User: The site on this ricin B lectin domain-containing protein from Rhizoctonia solani is mostly loops, mixing aromatic and aliphatic side chains with charges and small polar groups. How can a helical minibinder cover the greasy parts while satisfying their polar neighbours?

Target sequence: MSISDGIYRIFNVGNEKYRLAFYDSDTVKANDSSNVKVEIKNVTSGQQIRFNDSGVNPSTSDWFGYNTNLKPNNRVIQRTNKQGLTGDNLLWAITSAGPEQYSIKVWNGDAAWTLPSNPGNPTDINLEPSGGKPEQLWKIEKA

Starting binder: GISEEVRRLIRELREAVEGSEKPDKNQIAKLLNRILGDLDSISRRAFRVWRLMLRLSSAKGTDYEKFKRDMREAINEFERLVN

Backbone model:
Amino acid sequence: MSISDGIYRIFNVGNEKYRLAFYDSDTVKANDSSNVKVEIKNVTSGQQIRFNDSGVNPSTSDWFGYNTNLKPNNRVIQRTNKQGLTGDNLLWAITSAGPEQYSIKVWNGDAAWTLPSNPGNPTDINLEPSGGKPEQLWKIEKA
Amino acid sequence: GISEEVRRLIRELREAVEGSEKPDKNQIAKLLNRILGDLDSISRRAFRVWRLMLRLSSAKGTDYEKFKRDMREAINEFERLVN
Repeated sequence: MSISDGIYRIFNVGNEKYRLAFYDSDTVKANDSSNVKVEIKNVTSGQQIRFNDSGVNPSTSDWFGYNTNLKPNNRVIQRTNKQGLTGDNLLWAITSAGPEQYSIKVWNGDAAWTLPSNPGNPTDINLEPSGGKPEQLWKIEKA
Repeated sequence: GISEEVRRLIRELREAVEGSEKPDKNQIAKLLNRILGDLDSISRRAFRVWRLMLRLSSAKGTDYEKFKRDMREAINEFERLVN
């Protein structure tokens, strides 16, 4: 089941306390208390995702992305305009894995959003090879 | 008007800042994220004050009296702007 355009909150299935959180940071974070929302928008080839704080002009929120040139520390990137990321590097593949459960992968590869084992608070979200583990599954709920 | 939930969260934020000699900045950042996520709408000016509060909570240092003073002023302004 493909996800519709809309405003959502995103929680980790493997550690249900963790959800996406906004920080003034180059990378997207998760923490155990945030209620911040994201916009998910379907485009021709996949999805774009950004923070959608209520009433905030979306032009101040970059679309989340990834940089294939960063090694070994692949992260979900928040400040994508600052890094000059464009095109497919702002594009995700969100795939249903059950009721309200999804895998979120880079569009052109196998790397999936992954909550680290024993995460800090807050934590970055890693991009790791997809293995279907609960830390790579996300509950995406309408806000 | 703002919702009762947001009003309660603002009171919790104020208590987290004022109720300790050494406030827990991580707790404060978590509250800020809850407040923003629960607002129906926010002006650009209010959002800038919210971001200032998040930056104050992320700053390293142990000058807790300055932190508390700066946060108190920011919370008061934020509450005025969203009320």

Model: The starting binder uses helices 2 and 3 and the loop between them. Its L36, F47, W50 and L54 meet a patch including target F22, Y23, V36 and V56, while its charged residues pair with target R9, D24 and D32. All structures and outcomes here are computed rather than measured, reflecting how a structure predictor rates each interface.

User: What does S58Q do in the binder's helix 3?

Model: S58 has no steady contact with the target. The substitution is predicted to be helpful, and this candidate becomes the running best. Q58 lies against target Y23 and D24 and hydrogen bonds to the D24 backbone, probably because glutamine spans a gap that serine cannot.

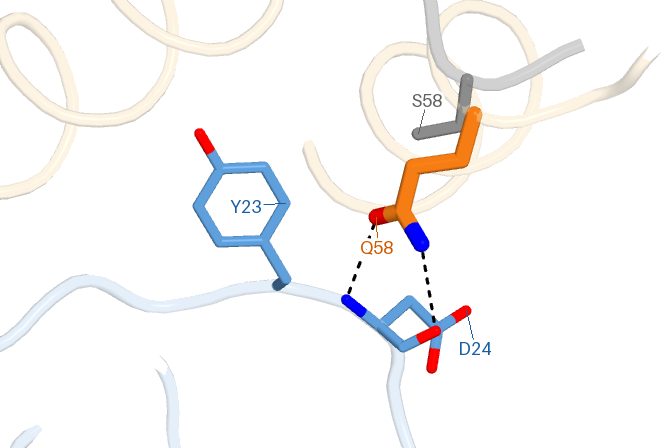
S58Q beside target Y23 and D24, with the old side chain gray, the new one orange and target residues blue. Throughout, dashed lines are the polar contacts of just the one model drawn; the description keeps to bonds found in a majority of the models.

User: With Q58 carried forward, what about D40N?

Model: D40, in the binder's loop, only grazes target S54. Predicted affinity decreases sharply, so D40 stays. The candidate has no reliable placement on the target. Asparagine keeps the shape but removes the charge, suggesting an electrostatic role, perhaps involving nearby target K37.

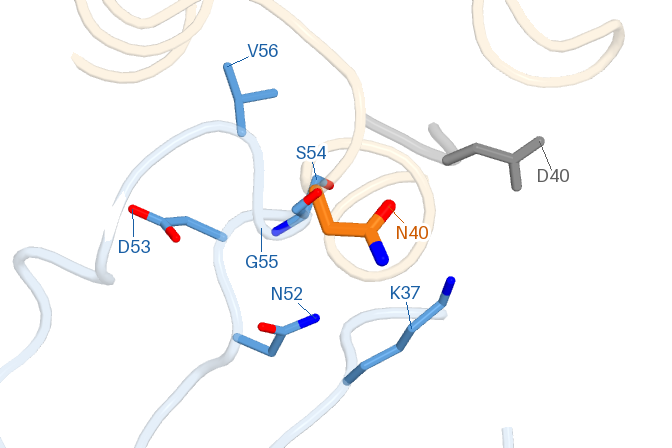
D40N overlaid on the earlier pose, near target K37, D53 and S54.

User: How does N33L fare?

Model: N33, on helix 2, hydrogen bonds to the backbone of target F22 and nestles against S34 and V36. Leucine underperforms badly in silico, leaving the binding mode uncertain. Although similar in size, it cannot make that hydrogen bond, which may strand a polar backbone group without a partner.

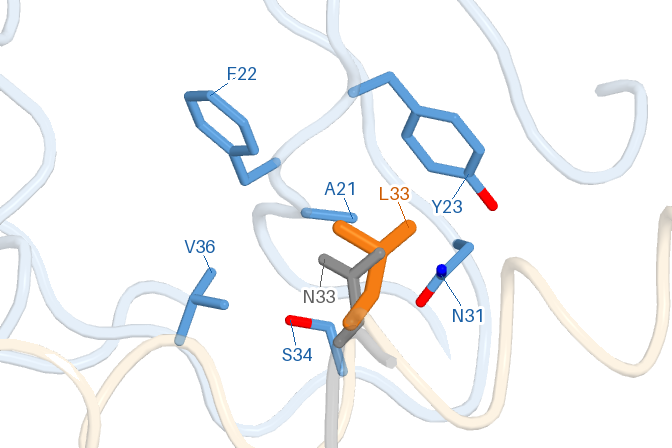
N33L superimposed on the earlier pose, among target F22, S34 and V36.

User: And S41D, in the loop?

Model: Binder S41 just brushes target S54. Aspartate is predicted to be very harmful, and no trustworthy complex emerges. So light a contact does not explain this, though an extra charge near binder D38 and D40 might disturb the loop.

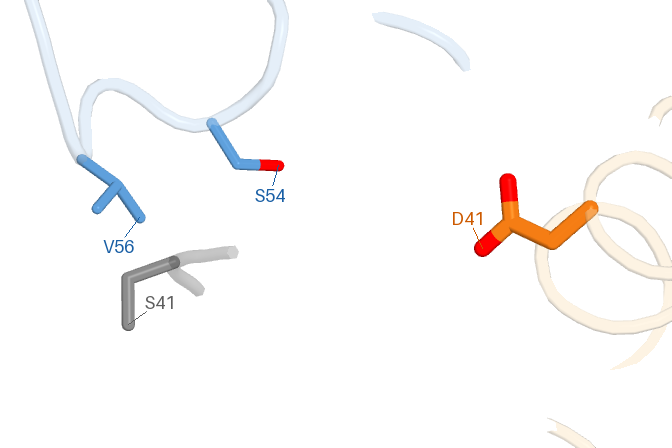
S41D placed on the earlier pose, beside target S54 and V56.

User: What about S41D+Q58R?

Model: This also replaces the glutamine that holds target Y23 and D24. Predicted affinity is far lower than for the running best, with no dependable pose. Since S41D alone already does this, Q58R evidently offers no rescue, but its own effect is unknown.

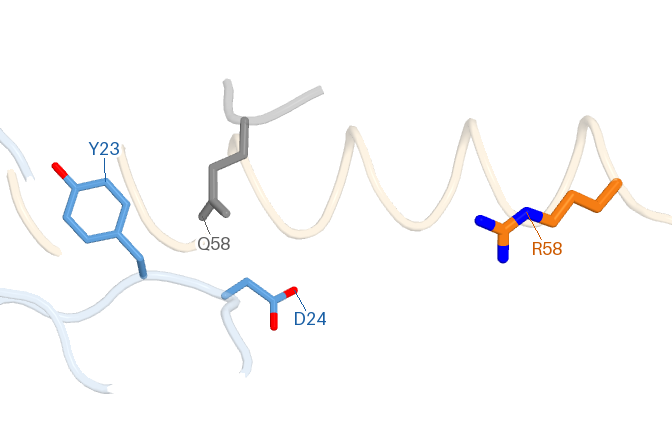
Q58R overlaid on the earlier pose, next to target Y23 and D24.

User: What happens with R34Q?

Model: R34, on helix 2, rests against target S33. In this background, glutamine is predicted to destabilize the complex greatly, and the binder's position becomes unclear. The old contact offers little explanation for such a large change.

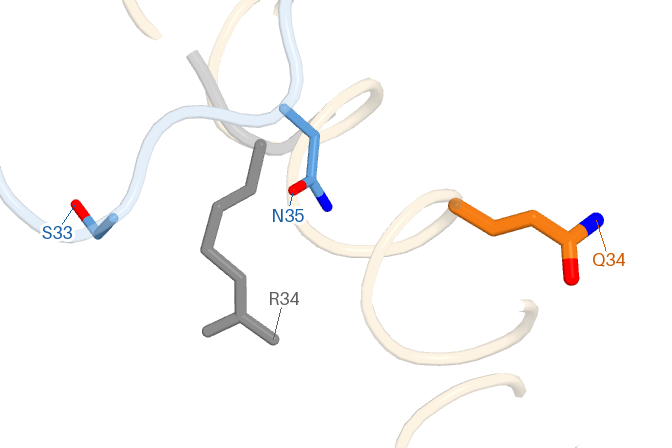
R34Q superimposed on the earlier pose, near target S33 and N35.

User: And R55H?

Model: R55, on helix 3, forms a salt bridge with target D24. The candidate underperforms by a wide margin in silico and cannot be placed with confidence. Histidine is shorter and mostly neutral, so it probably cannot maintain that pairing.

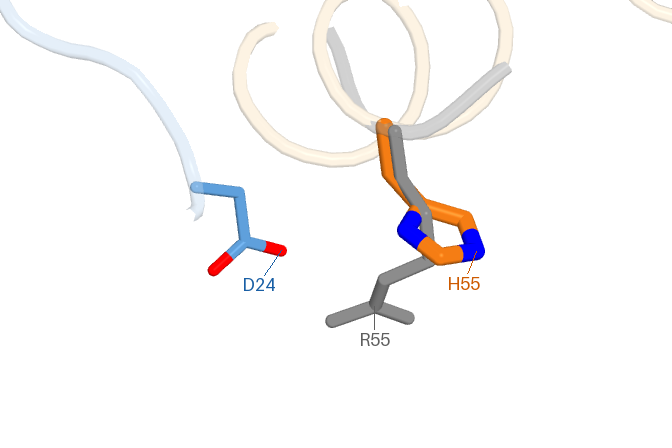
R55H placed on the earlier pose, beside target D24.

User: What does A29F+I42Y do?

Model: A29 on helix 2 touches target Y23, and I42 in the loop leans on target S54. Predicted affinity decreases steeply, without a clear bound arrangement. Either aromatic ring could crowd a snug contact, but their effects cannot be separated. The running best still carries only S58Q.

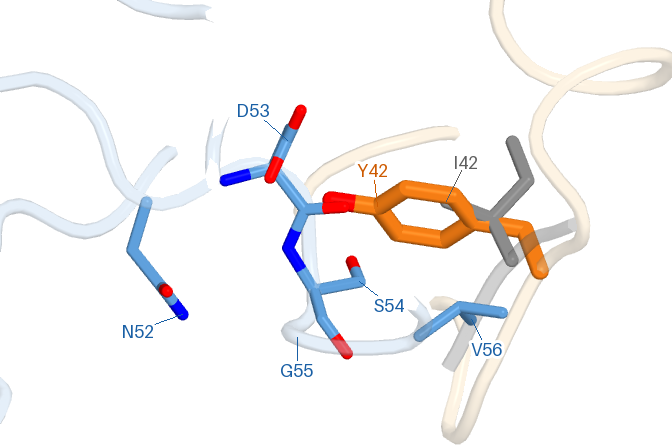
I42Y overlaid on the earlier pose, along the target loop from N52 to V56.

User: How about N26D+W50F?

Model: N26 on helix 2 hydrogen bonds to the backbone of target N121, and W50 on helix 3 sits against target F22. The pair is predicted to stabilize the complex, and both join the running best.

D26 has no steady partner, while F50 still meets F22. Binder L36 and F47 now reach F22 too, and binder I42 gains a backbone hydrogen bond with target S54, although binder R51 loses its salt bridge to target D24. The smaller ring may let its neighbours close around F22, but neither substitution can be credited alone.

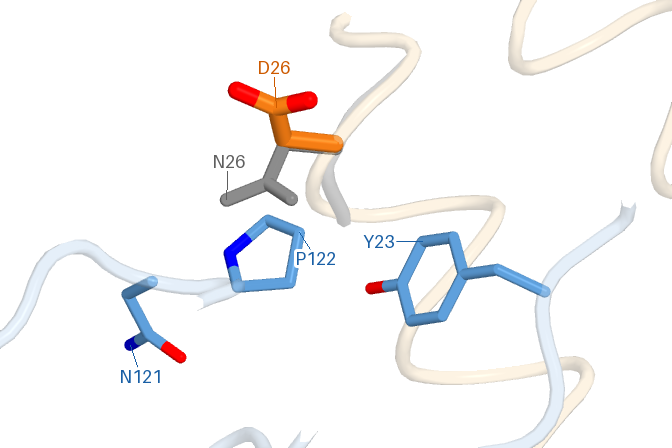
N26D with target Y23, N121 and P122.

User: On that background, what does K30R do?

Model: K30, on helix 2, makes a salt bridge with target D32 and contacts S33. Arginine is predicted to be strongly harmful, so this candidate is set aside. R30 keeps the S33 contact but loses the bridge. Its bulkier head may fit poorly among its present neighbours, which include binder R34 one turn away.

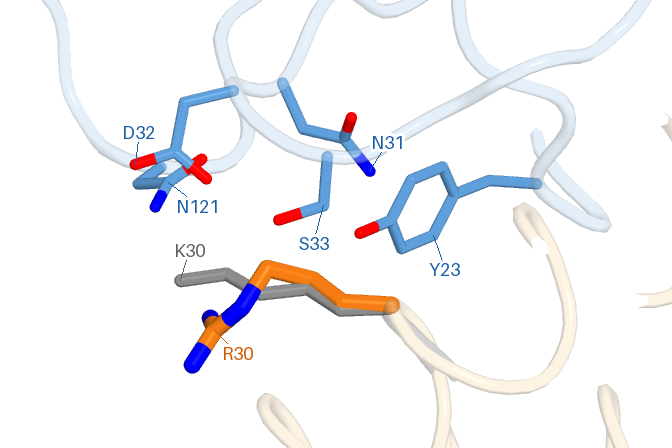
K30R with target D32, S33 and surrounding residues.

User: And D38P+R55K?

Model: In the running best, D38 at the end of helix 2 hydrogen bonds to target N35, and R55 lies against target D24. Predicted affinity is much lower, and the pose is unresolved. Proline removes a polar side chain and constrains the backbone, while lysine has less reach than arginine. Either might be responsible.

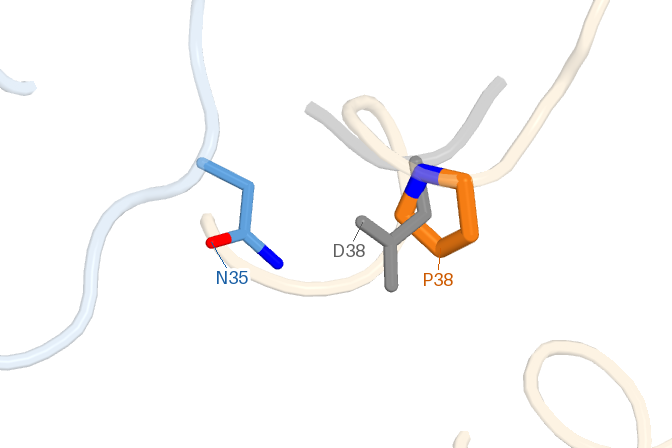
D38P beside target N35.

User: What about K30R+R34Q?

Model: Both old residues touch target S33, and K30 also pairs with target D32. This candidate outperforms the running best in silico and replaces it, although each substitution was predicted to be very harmful alone, R34Q on an earlier background.

R30 now only skims the target, Q34 keeps the S33 contact, and salt bridges return between binder D38 and target R9 and between binder R55 and target D24. Perhaps glutamine relieves repulsion between neighbouring arginines and lets the binder settle differently. The local contacts alone do not explain the gain.

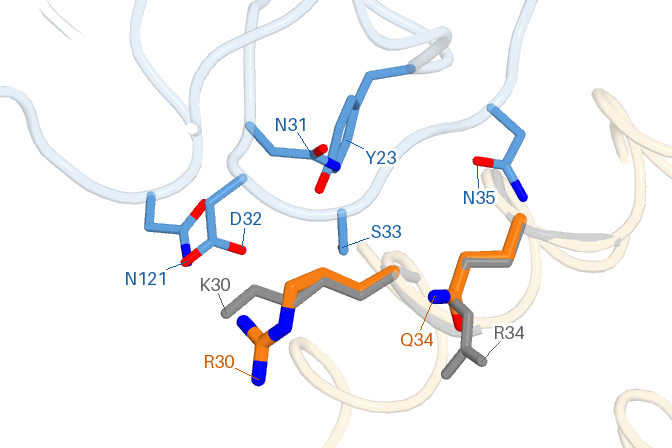
K30R+R34Q near target D32, S33 and N35.

User: With both retained, how does D38R+I42S fare?

Model: Binder D38 pairs with target R9 and hydrogen bonds to N35, while binder I42 holds target S54 through packing and a backbone hydrogen bond. The pair is predicted to destabilize the complex severely, and no reliable pose results. Arginine would plausibly repel R9, and serine offers less packing surface, though neither effect is isolated.

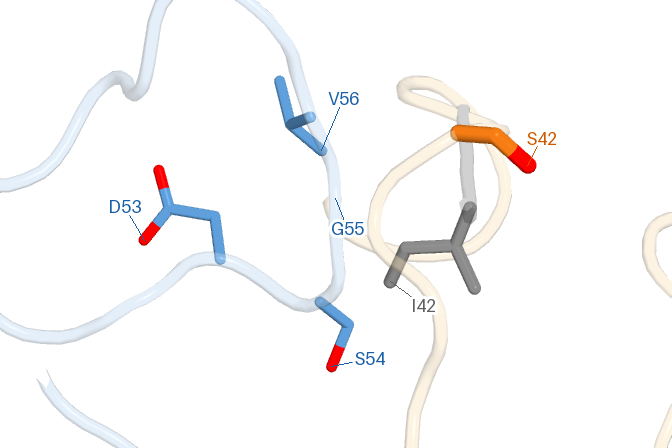
I42S superimposed on the earlier pose, along target D53 to V56.

User: What happens with L36I+R51P?

Model: L36 on helix 2 contacts target F22 and V36, and its backbone hydrogen bonds to S54. R51 on helix 3 touches target F22 and again bridges to D24, near the like charge of R79. Predicted affinity decreases greatly, leaving the placement uncertain. Proline probably disrupts helix 3 besides removing the bridge, and isoleucine's different branching may contribute.

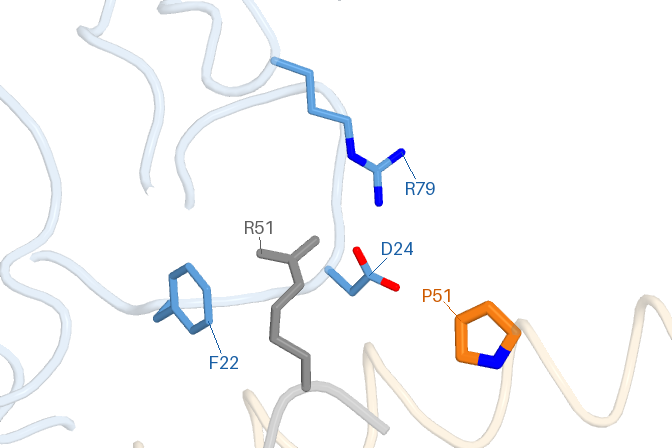
R51P overlaid on the earlier pose, with target F22, D24 and R79.

User: And R51A+Q58Y?

Model: Both old residues engage target D24, with R51 also touching F22 and Q58 touching Y23. The candidate underperforms heavily in silico, with no convincing bound structure. Alanine cannot form the salt bridge, and tyrosine is unlikely to reproduce glutamine's hydrogen bond, so either could loosen the hold on this target loop.

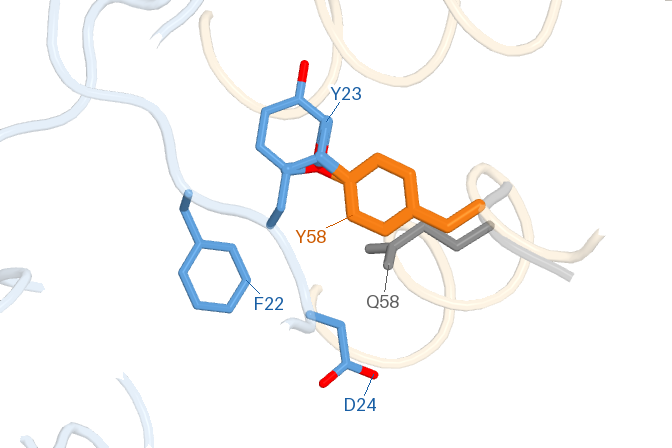
Q58Y beside target F22, Y23 and D24.

User: What does D38T+R55M do?

Model: Binder D38 engages target R9 and N35, and binder R55 pairs with target D24. Predicted affinity is lower, so the running best stands. T38 keeps the N35 hydrogen bond but not the R9 bridge, and M55 hardly reaches D24. Elsewhere, binder R44 gains contact with target P58, while binder N33 loses a backbone hydrogen bond to N35 and binder R51 leaves F22. The missing charge pairs probably account for the decline, and the surviving hydrogen bond may limit it.

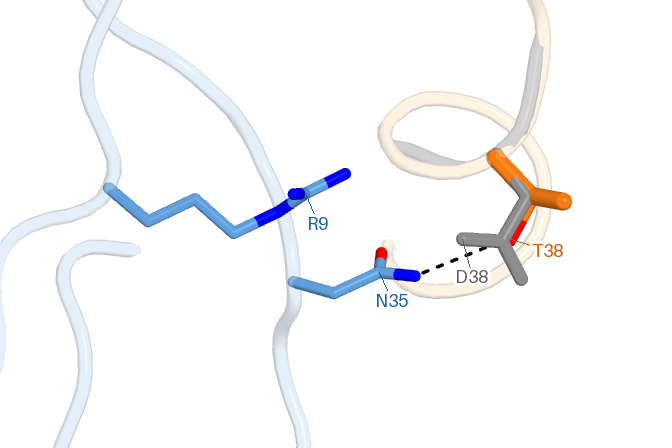
D38T with target R9 and N35.

User: Which design is best overall?

Model: It carries N26D+K30R+R34Q+W50F+S58Q. Its predicted affinity is far higher than the starting binder's, and its interface is modelled with confidence.

Final sequence: GISEEVRRLIRELREAVEGSEKPDKDQIARLLNQILGDLDSISRRAFRVFRLMLRLSQAKGTDYEKFKRDMREAINEFERLVN

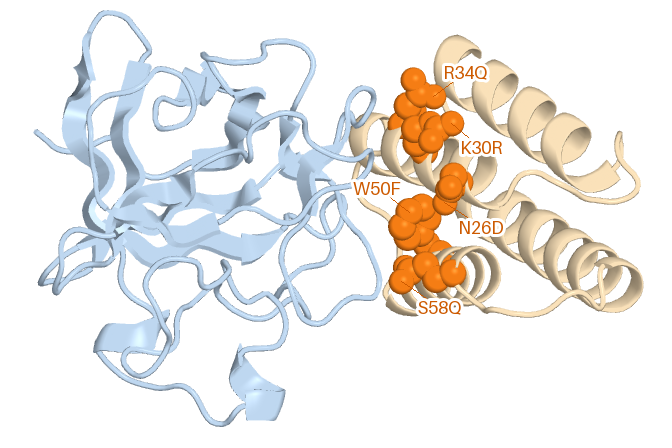
The whole final complex, with the target pale blue, the binder pale orange and side chains that differ from the start as orange spheres.

User: So what does this target want from a binder?

Model: The predictions favor a hydrophobic cover for target F22 and Y23, supplied by binder L36, F47, F50 and L54, with small A29 at the edge. Beside it, target D24 suits long polar side chains: arginines at binder positions 51 and 55 for its charge, and glutamine at 58 for its backbone.

On helix 2, they favor asparagine at 33 to hydrogen bond with the target F22 backbone, and aspartate at 38 for target R9 and N35. In the binder's loop, D40 pairs with target K37 in the final model, while S41 and I42 make backbone hydrogen bonds with target S54.

They disfavor removing these charges, making position 33 greasy or adding an acid at 41. Candidates with helical prolines or new rings at 29, 42 or 58 also fare poorly, though only paired substitutions support that. R30 and Q34 are favored together, so neighbouring positions on a helix are best judged in combination.